# Fitting a minibinder to the helix and strand edge of LAMTOR2

The binder covered a surface of an arthropod homolog of the Ragulator complex protein LAMTOR2 where a helix runs beside an exposed β-strand. The helix offered hydrophobic side chains, the strand offered backbone hydrogen bonds, and charged residues lined the rim.

Target sequence: MLKPRALVDILNQANTGGVRSSLLLNQDGVLLAFSGAVNREFKDARVKSAIASTVWNAYERTGRAAFNESGLNTLLIENDEGVCVVTKVSSLLLCLFADEGVGFGILKAKAEIIAKYLEEPLQKVSAC

Starting 64-residue minibinder: MIEIDLRSSPPQRKFLSKILEEAKQKLLKNIADEDDDDIEEELEIFEKKRKIGLRKVRIVLEFN

This is the structural model for those sequences.
Amino acid sequence: MLKPRALVDILNQANTGGVRSSLLLNQDGVLLAFSGAVNREFKDARVKSAIASTVWNAYERTGRAAFNESGLNTLLIENDEGVCVVTKVSSLLLCLFADEGVGFGILKAKAEIIAKYLEEPLQKVSAC
Amino acid sequence: MIEIDLRSSPPQRKFLSKILEEAKQKLLKNIADEDDDDIEEELEIFEKKRKIGLRKVRIVLEFN
């Protein structure tokens, strides 16, 4: 089993260029790792996890039903709070939250890089 | 790639609003074991995010 500290170290690599927080969660919205240390950041991350997973699941179902698509790979959300990317890595979801003004392309590219870093550690603890 | 601009689509805003209510229920389930003060704090955080999350929302979906 990959230790939580190793996952957090990888997530922390994403926290540059306007990215404020990085989360790794399962599809039930359970927060597995995040780039934060204080109790208030944890509560905020847990709320974000419930939202992100629910939005992901809803649009994945809608994409299959309404758009005849095979599966959701990336979800990007922009609002007054900032920009969020959600992407799938193994059986988990990786979320990056960034300040307003961070471009979708840059945020998506960073998420893809971090997801790639996560693939090998996650593969070592599970059968692929 | 599918782009959804919720400022220009009342049905999509209503759909997102329903998704956020579902997310509230998921959060409550996930934190059910915490004491009342911690639950109230996380709910306050959620409600603040829900209020912001329904303004200037643009969603981009990329499928395989």

The binder's two helices lay against target residues including Val47, Ile51 and Tyr59, while its second strand paired with the target strand from Asn73 to Glu78. All structures and binding effects described here were computed, and none was measured. Each variant was made by mutating the best design so far, which was replaced only when a variant scored above it.

## 1. E22K/F46A/K56M

In the starting binder, Glu22 on the first helix grazed target Thr54 and Arg61, Phe46 on the second packed against target Val47 and Ile51, and loop residue Lys56 formed a salt bridge with target Asp80. The variant scored below the start. Lys22 rested on Thr54 and Met56 on target Ile77 and Asn79, but the salt bridge was gone and Ala46 no longer reached Ile51. Either loss could have outweighed the gains.

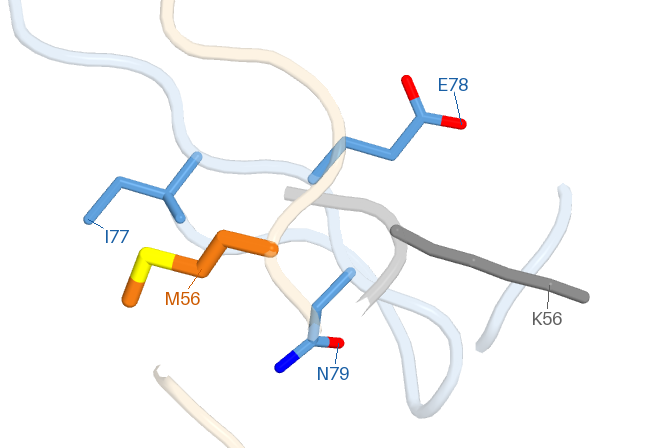
K56M near target Ile77, Glu78 and Asn79, with the old binder laid onto the new pose (old side chain gray, new orange, target residues blue). Dashes in these pictures mark polar contacts in a single prediction; the text follows the consensus of the predictions, so the two can differ.

## 2. N30Y/E41W/I45L

Binder Asn30 lightly touched target Asp28 and Gly29. On the second helix, Glu41 formed salt bridges with target Arg40 and Lys43, and Ile45 packed against target Lys43 and Val47. This combination was predicted to bind worse. Tyr30 hydrogen-bonded to the Asp28 backbone and Leu45 kept the Val47 contact, but Trp41 merely lay against the basic residues. Removing their charge partner was a plausible cost.

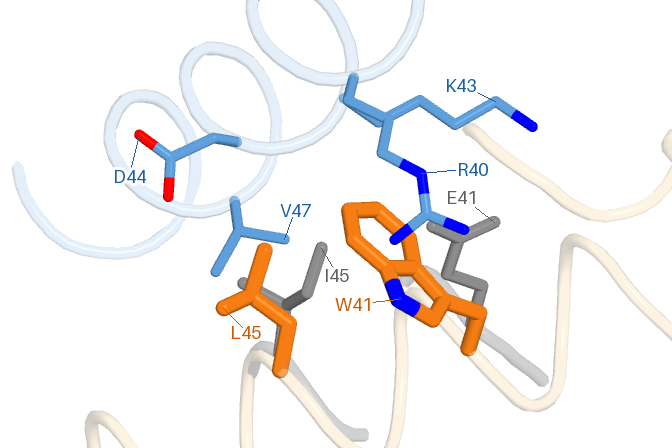
I45L and E41W beside target Arg40, Lys43, Asp44 and Val47.

## 3. E22I

Binder Glu22, at the margin near target Thr54 and Arg61, was now mutated alone. The change was predicted to be neutral. Ile22 settled against Thr54, but this small peripheral contact apparently added little.

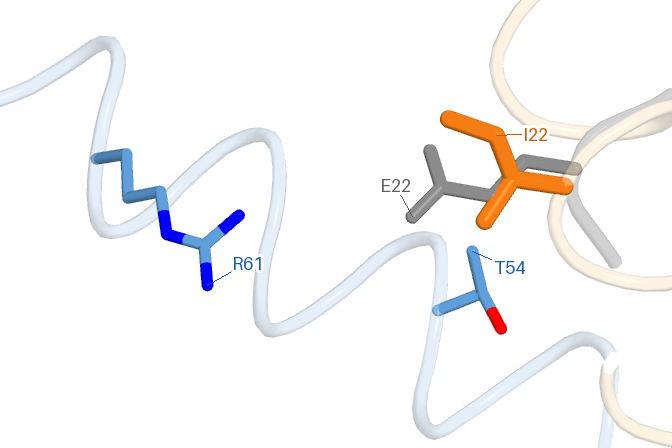
E22I with target Thr54 and Arg61.

## 4. E62D

On the binder's second strand, Glu62 made backbone hydrogen bonds with target Asn73 and Thr74 and a salt bridge with target Lys108. The variant scored level with the start. Asp62 preserved these interactions, which probably explains why the shorter acid was tolerated.

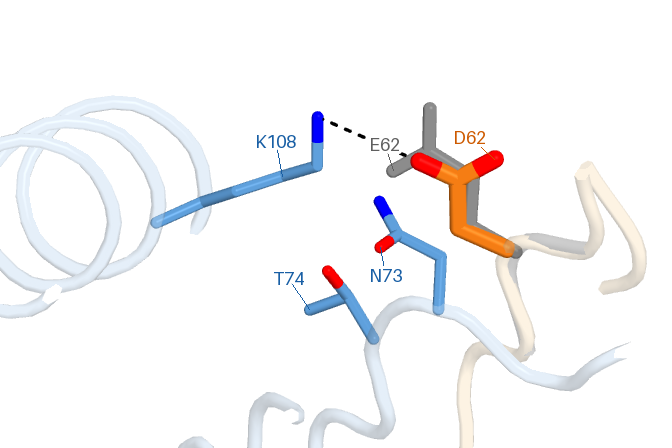
E62D alongside target Asn73, Thr74 and Lys108.

## 5. A23Q/F63S

Ala23 of the binder's first helix sat against target Ile51 and Thr54, while Phe63, ending the second strand, nestled among target Gly63, Phe67, Glu69, Gly71 and Leu72. The calculation strongly disfavored the pair. Gln23 hydrogen-bonded to Thr54, but Ser63 made no lasting contact, and the binder shifted, separating its Ile19 from target Val55 and Tyr59. Removing the ring probably emptied a pocket, and the longer glutamine may have crowded the helices.

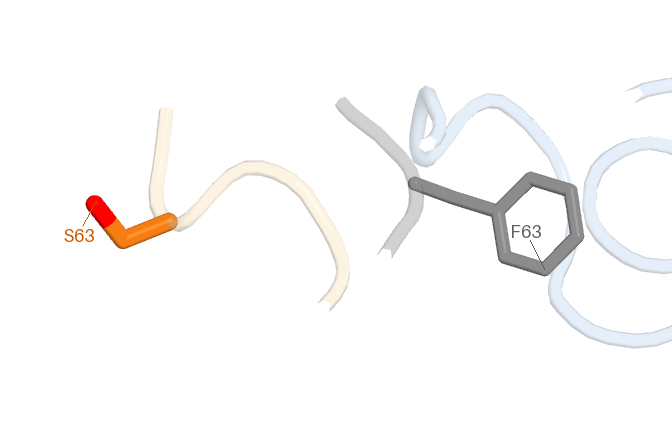
F63S, with the old binder laid onto the new pose and no target residue close enough to draw.

## 6. F15Y/E42M/E62I

Binder Phe15, on the first helix, leaned on target Tyr59. Binder Glu42 and Glu62 formed salt bridges with target Arg46 and Lys108, respectively. The variant was predicted to bind better and became the best design so far.

Tyr15 retained the ring contact and added hydrogen bonds to target Thr62 and the backbone of target Ala58. Met42 lay across target Lys43, Arg46 and Val47, and Ile62 kept the strand pairing while packing against target Thr74 and Lys108. Lysine and arginine have long hydrocarbon stems, so nonpolar packing may have compensated for the lost salt bridges. No single mutation could be credited, and all three were carried forward.

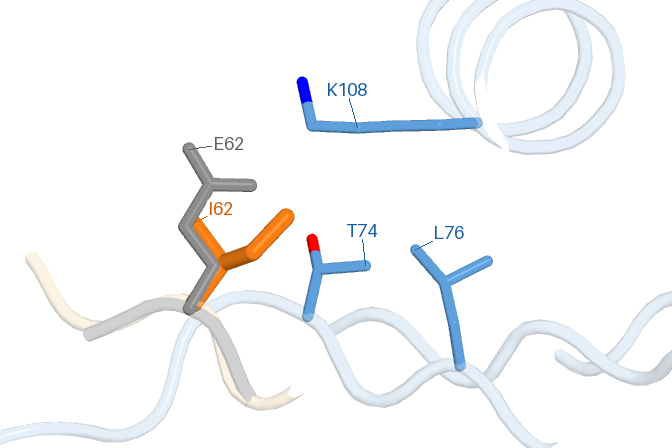
E62I with target Thr74, Leu76 and Lys108.

## 7. E34L/F46I/R58E

Glu34 in a binder loop paired with target Arg46, Phe46 covered target Val47 and Ile51, and Arg58 on the second strand formed a salt bridge with target Glu78. The variant scored far below the best design so far. Ile46 kept its partners, but Leu34 hardly reached Arg46, and Glu58 placed a negative charge beside Glu78. Lost attraction combined with new repulsion was the likeliest reason.

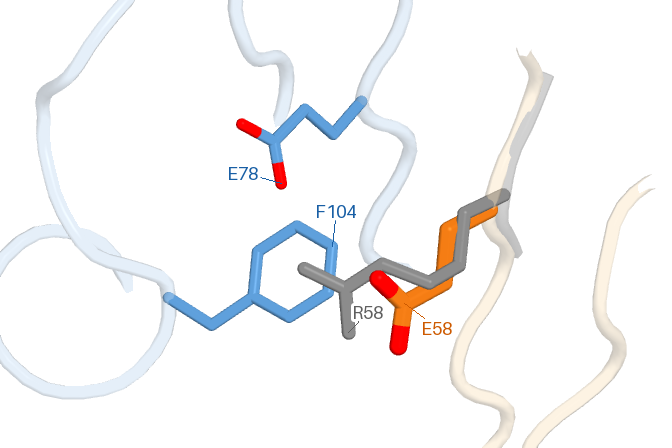
R58E next to target Glu78 and Phe104.

## 8. K48R/I52A

On the binder's second helix, Lys48 had no consistent partner and Ile52 touched target Glu81. Predicted binding was essentially unchanged. Arg48 also remained unengaged, and Ala52 still reached Glu81, suggesting that isoleucine's extra bulk contributed little.

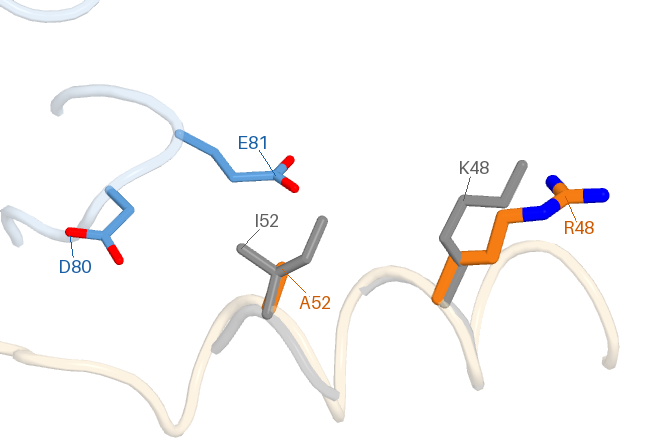
I52A and K48R, shown with target Asp80 and Glu81.

## 9. R58K/F63Y

Binder Arg58 engaged target Glu78 and Phe104, and Phe63 lay against target Gly63, Glu69 and Leu72. The calculation neither favored nor disfavored these mutations. Lys58 kept only its backbone pairing, while Tyr63 occupied the pocket and hydrogen-bonded to the backbone of target Tyr59. A gain may have offset a loss, or both changes may have mattered little.

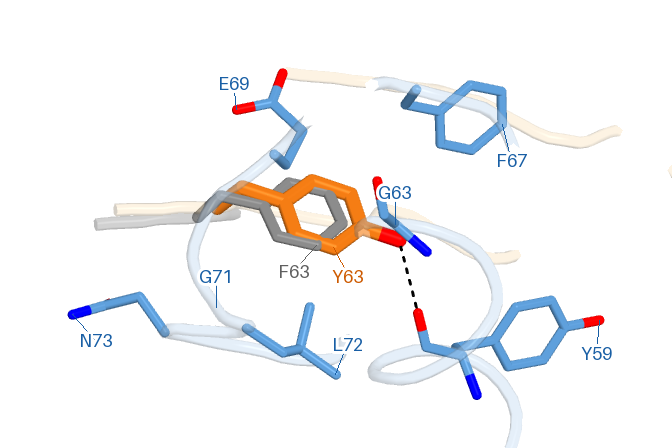
F63Y among target Tyr59, Gly63, Phe67, Glu69 and Leu72.

## 10. K49Y/I52N

Binder Lys49 formed salt bridges with target Asp44 and Glu81 and lay along target Val47, Ile51 and the like-charged Lys48. Binder Ile52 also touched Glu81. The variant scored about the same as the best design so far. Tyr49 kept the packing and hydrogen-bonded to Asp44, as Asn52 did to Glu81. These bonds, with relief from repulsion, may have balanced the lost salt bridges.

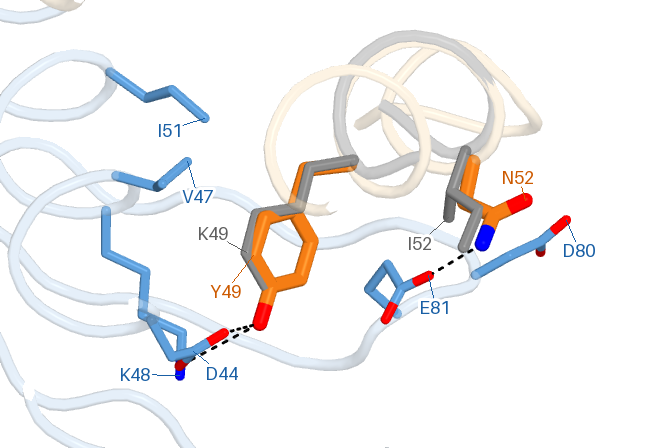
K49Y and I52N facing target Asp44, Val47, Lys48, Ile51 and Glu81.

## 11. I2K

Ile2, on the binder's first strand, rested against target Phe67. Its replacement was predicted to be beneficial, giving a new best design so far. Lys2 formed a salt bridge with target Glu69, while binder Ile4 and Phe63 took over the covering of Phe67 and binder Leu6 met target Tyr59. The design thus seemed to gain a charge pair without leaving the hydrophobic patch bare.

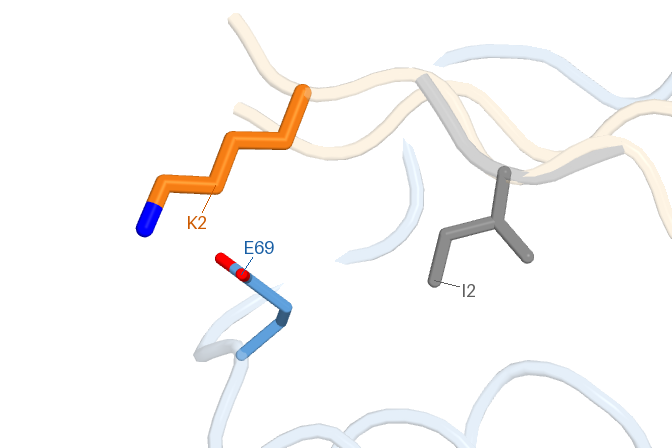
I2K beside target Glu69, with the old binder laid onto the new pose.

## 12. K2R

The binder's new Lys2 packed and paired with target Glu69. Arginine scored on a par with it, so lysine stayed. Arg2 made the same interactions, suggesting that the positive charge mattered more than the group carrying it.

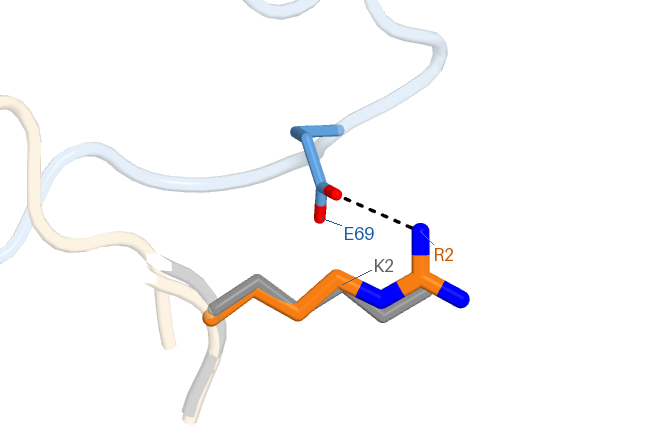
K2R beside target Glu69.

## 13. D38P

Near the start of the binder's second helix, Asp38 formed a salt bridge with target Lys43. The mutation was predicted to be deleterious. Pro38 still touched Lys43 but could not complement its charge. That loss was the simplest explanation, although proline's constrained backbone may also have suited the position poorly.

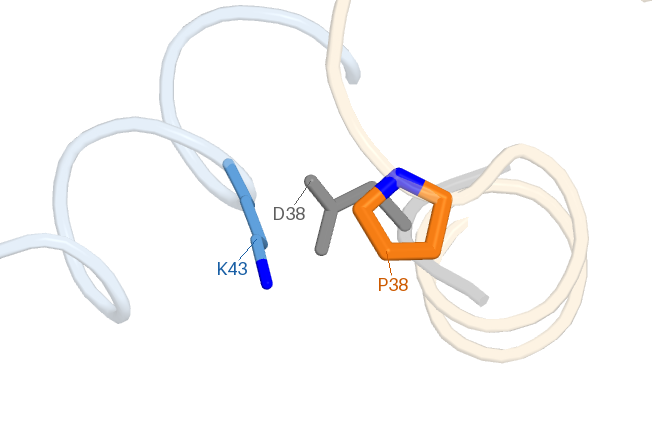
D38P next to target Lys43.

## 14. K48R/G53L

Binder Lys48 still lacked a steady partner, and Gly53, farther along the same helix, only brushed target Asn79. The calculation favored this variant, and both mutations entered the best design so far. Arg48 remained unengaged, Leu53 lightly touched target Ile51, Ile77 and Asn79, and binder Lys26 gained hydrogen bonds to target Ser53 and Thr54. These contacts did not clearly explain the gain. Leucine may have helped by stabilizing the helix, which glycine tends to weaken.

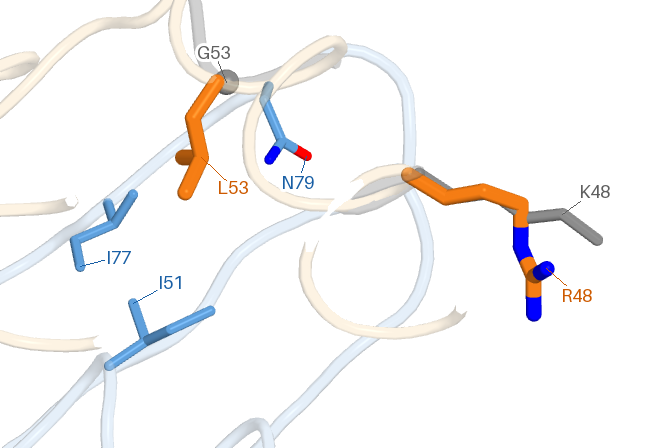
G53L and K48R, shown with target Ile51, Ile77 and Asn79.

## 15. I31S

Ile31, late in the binder's first helix, made only glancing contact with target Arg46. Serine was predicted to be neutral. It hydrogen-bonded to Arg46, but a bond at the rim competes with water and probably yielded little net benefit.

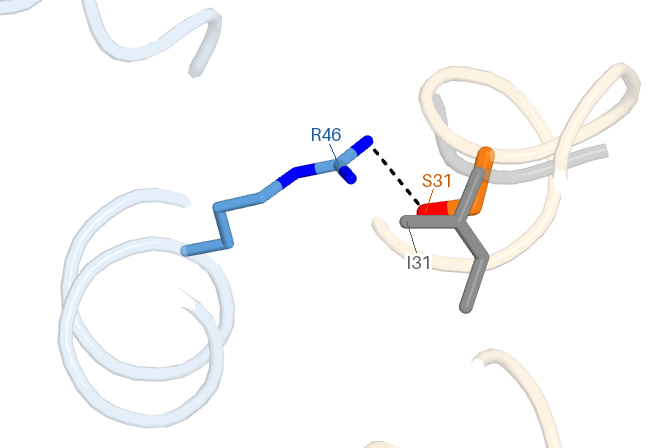
I31S near target Arg46.

## 16. K26R/N30L/I52A

Binder Lys26 touched target Asp28 and hydrogen-bonded to target Ser53 and Thr54. Binder Asn30 bonded to the target backbone at Asp28 and Gly29, and Ile52 rested on target Asn79 and Glu81. The variant was predicted to bind about equally well. Arg26 made only faint contacts, Leu30 packed against Gly29 while keeping a backbone bond to target Arg46, and Ala52 still met Glu81. The lost hydrogen bonds appeared dispensable.

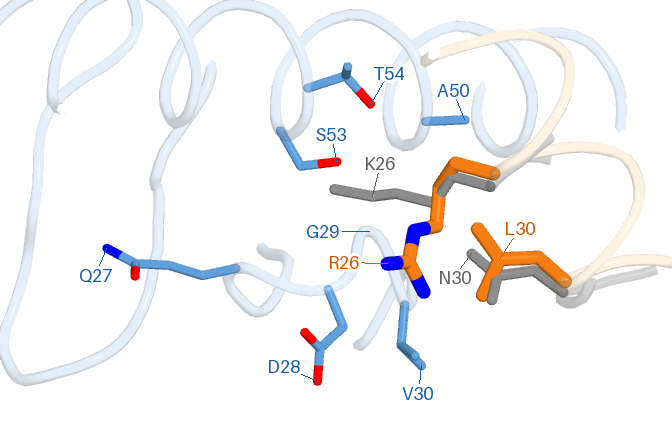
N30L and K26R near target Asp28, Gly29, Ala50, Ser53 and Thr54.

## 17. D37G/I52A

On the binder's second helix, Asp37 made no persistent contact, whereas Ile52 lay against target Asn79 and Glu81. The calculation showed no clear preference. Gly37 stayed clear of the target and Ala52 only skimmed those partners, again suggesting that position 52 contributed little.

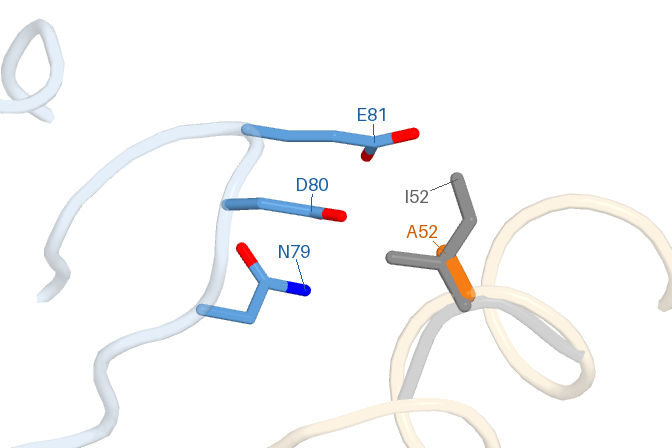
I52A with target Asn79, Asp80 and Glu81.

## 18. M1Y/F63E

The binder's Met1 touched target Asn73, and its Phe63 filled the pocket lined by target Phe67 and Leu72. This variant scored below the best design so far. Tyr1 found no stable partner, Glu63 only grazed target Gly71 and Asn73, and binder Lys2 lost its salt bridge to target Glu69. As with F63S, losing the ring was a likely cause, though neither variant isolated it.

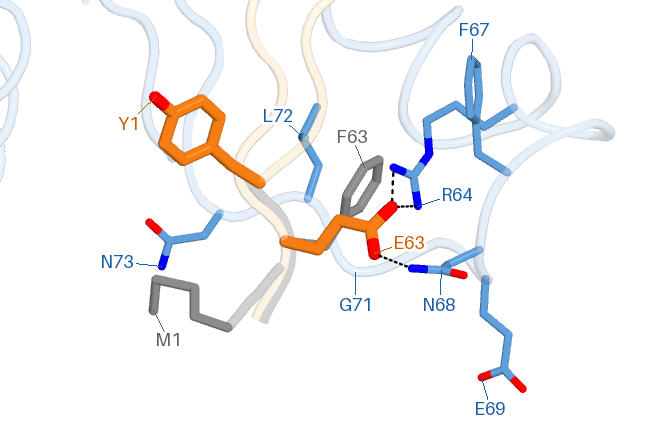
F63E and M1Y around target Phe67, Glu69, Gly71, Leu72 and Asn73.

## 19. K26R/I52A

Binder Lys26 contacted target Asp28, Ser53 and Thr54, and Ile52 contacted target Asn79 and Glu81. With binder Asn30 left intact this time, the mutations were predicted to be neutral. Arg26 kept only the Asp28 packing, and Ala52 scarcely reached its neighbors, supporting the inference that both positions were tolerant.

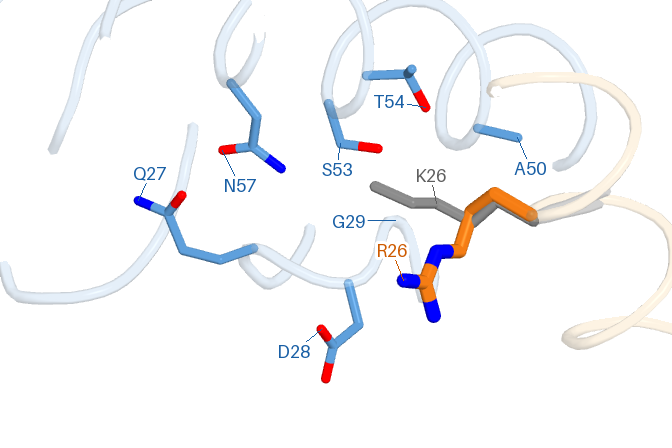
K26R near target Asp28, Ala50, Ser53 and Thr54.

## What this target wants from a binder

The best design overall was variant 14, carrying I2K/F15Y/E42M/K48R/G53L/E62I. It was predicted to bind far better than the start, with a confidently modelled interface.

Final sequence: MKEIDLRSSPPQRKYLSKILEEAKQKLLKNIADEDDDDIEEMLEIFERKRKILLRKVRIVLIFN

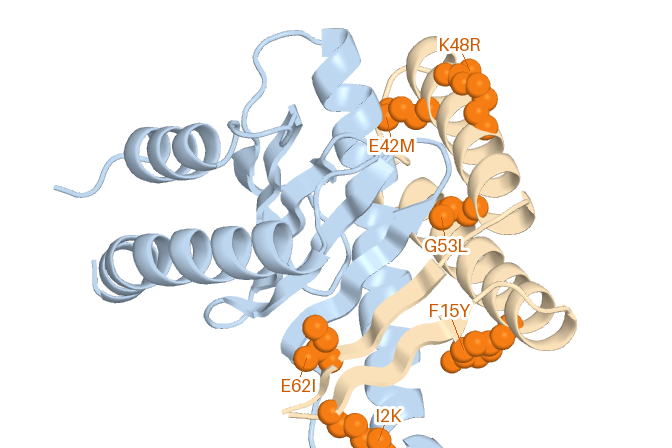
The final complex, with the target pale blue, the binder pale orange and side chains that differ from the start as orange spheres.

The predictions favored a binder that paired residues 58 to 64 with the target's strand edge and adjoining loop, and covered target Val47, Ile51 and Tyr59 with nonpolar side chains, including binder Ile19, Ala23, Leu27, Phe46 and Leu61. Binder position 63 appeared to need an aromatic ring, either phenylalanine or tyrosine. Tyrosine at 15 was favored together with hydrophobic residues at 42 and 62, as was leucine at 53 together with arginine at 48.

At the rim, the calculation favored a positive residue at binder position 2, facing target Glu69, and aspartate over proline at 38, facing target Lys43. Binder positions 22, 26, 31, 49 and 52 accepted alternatives without predicted gain.

The remaining cautions came from combined mutations and are less certain. The predictions argued against removing the binder's rings at 46 or 63, enlarging Ala23, replacing the acids at 34 and 41 with hydrophobic residues, or placing an acid at 58 beside target Glu78.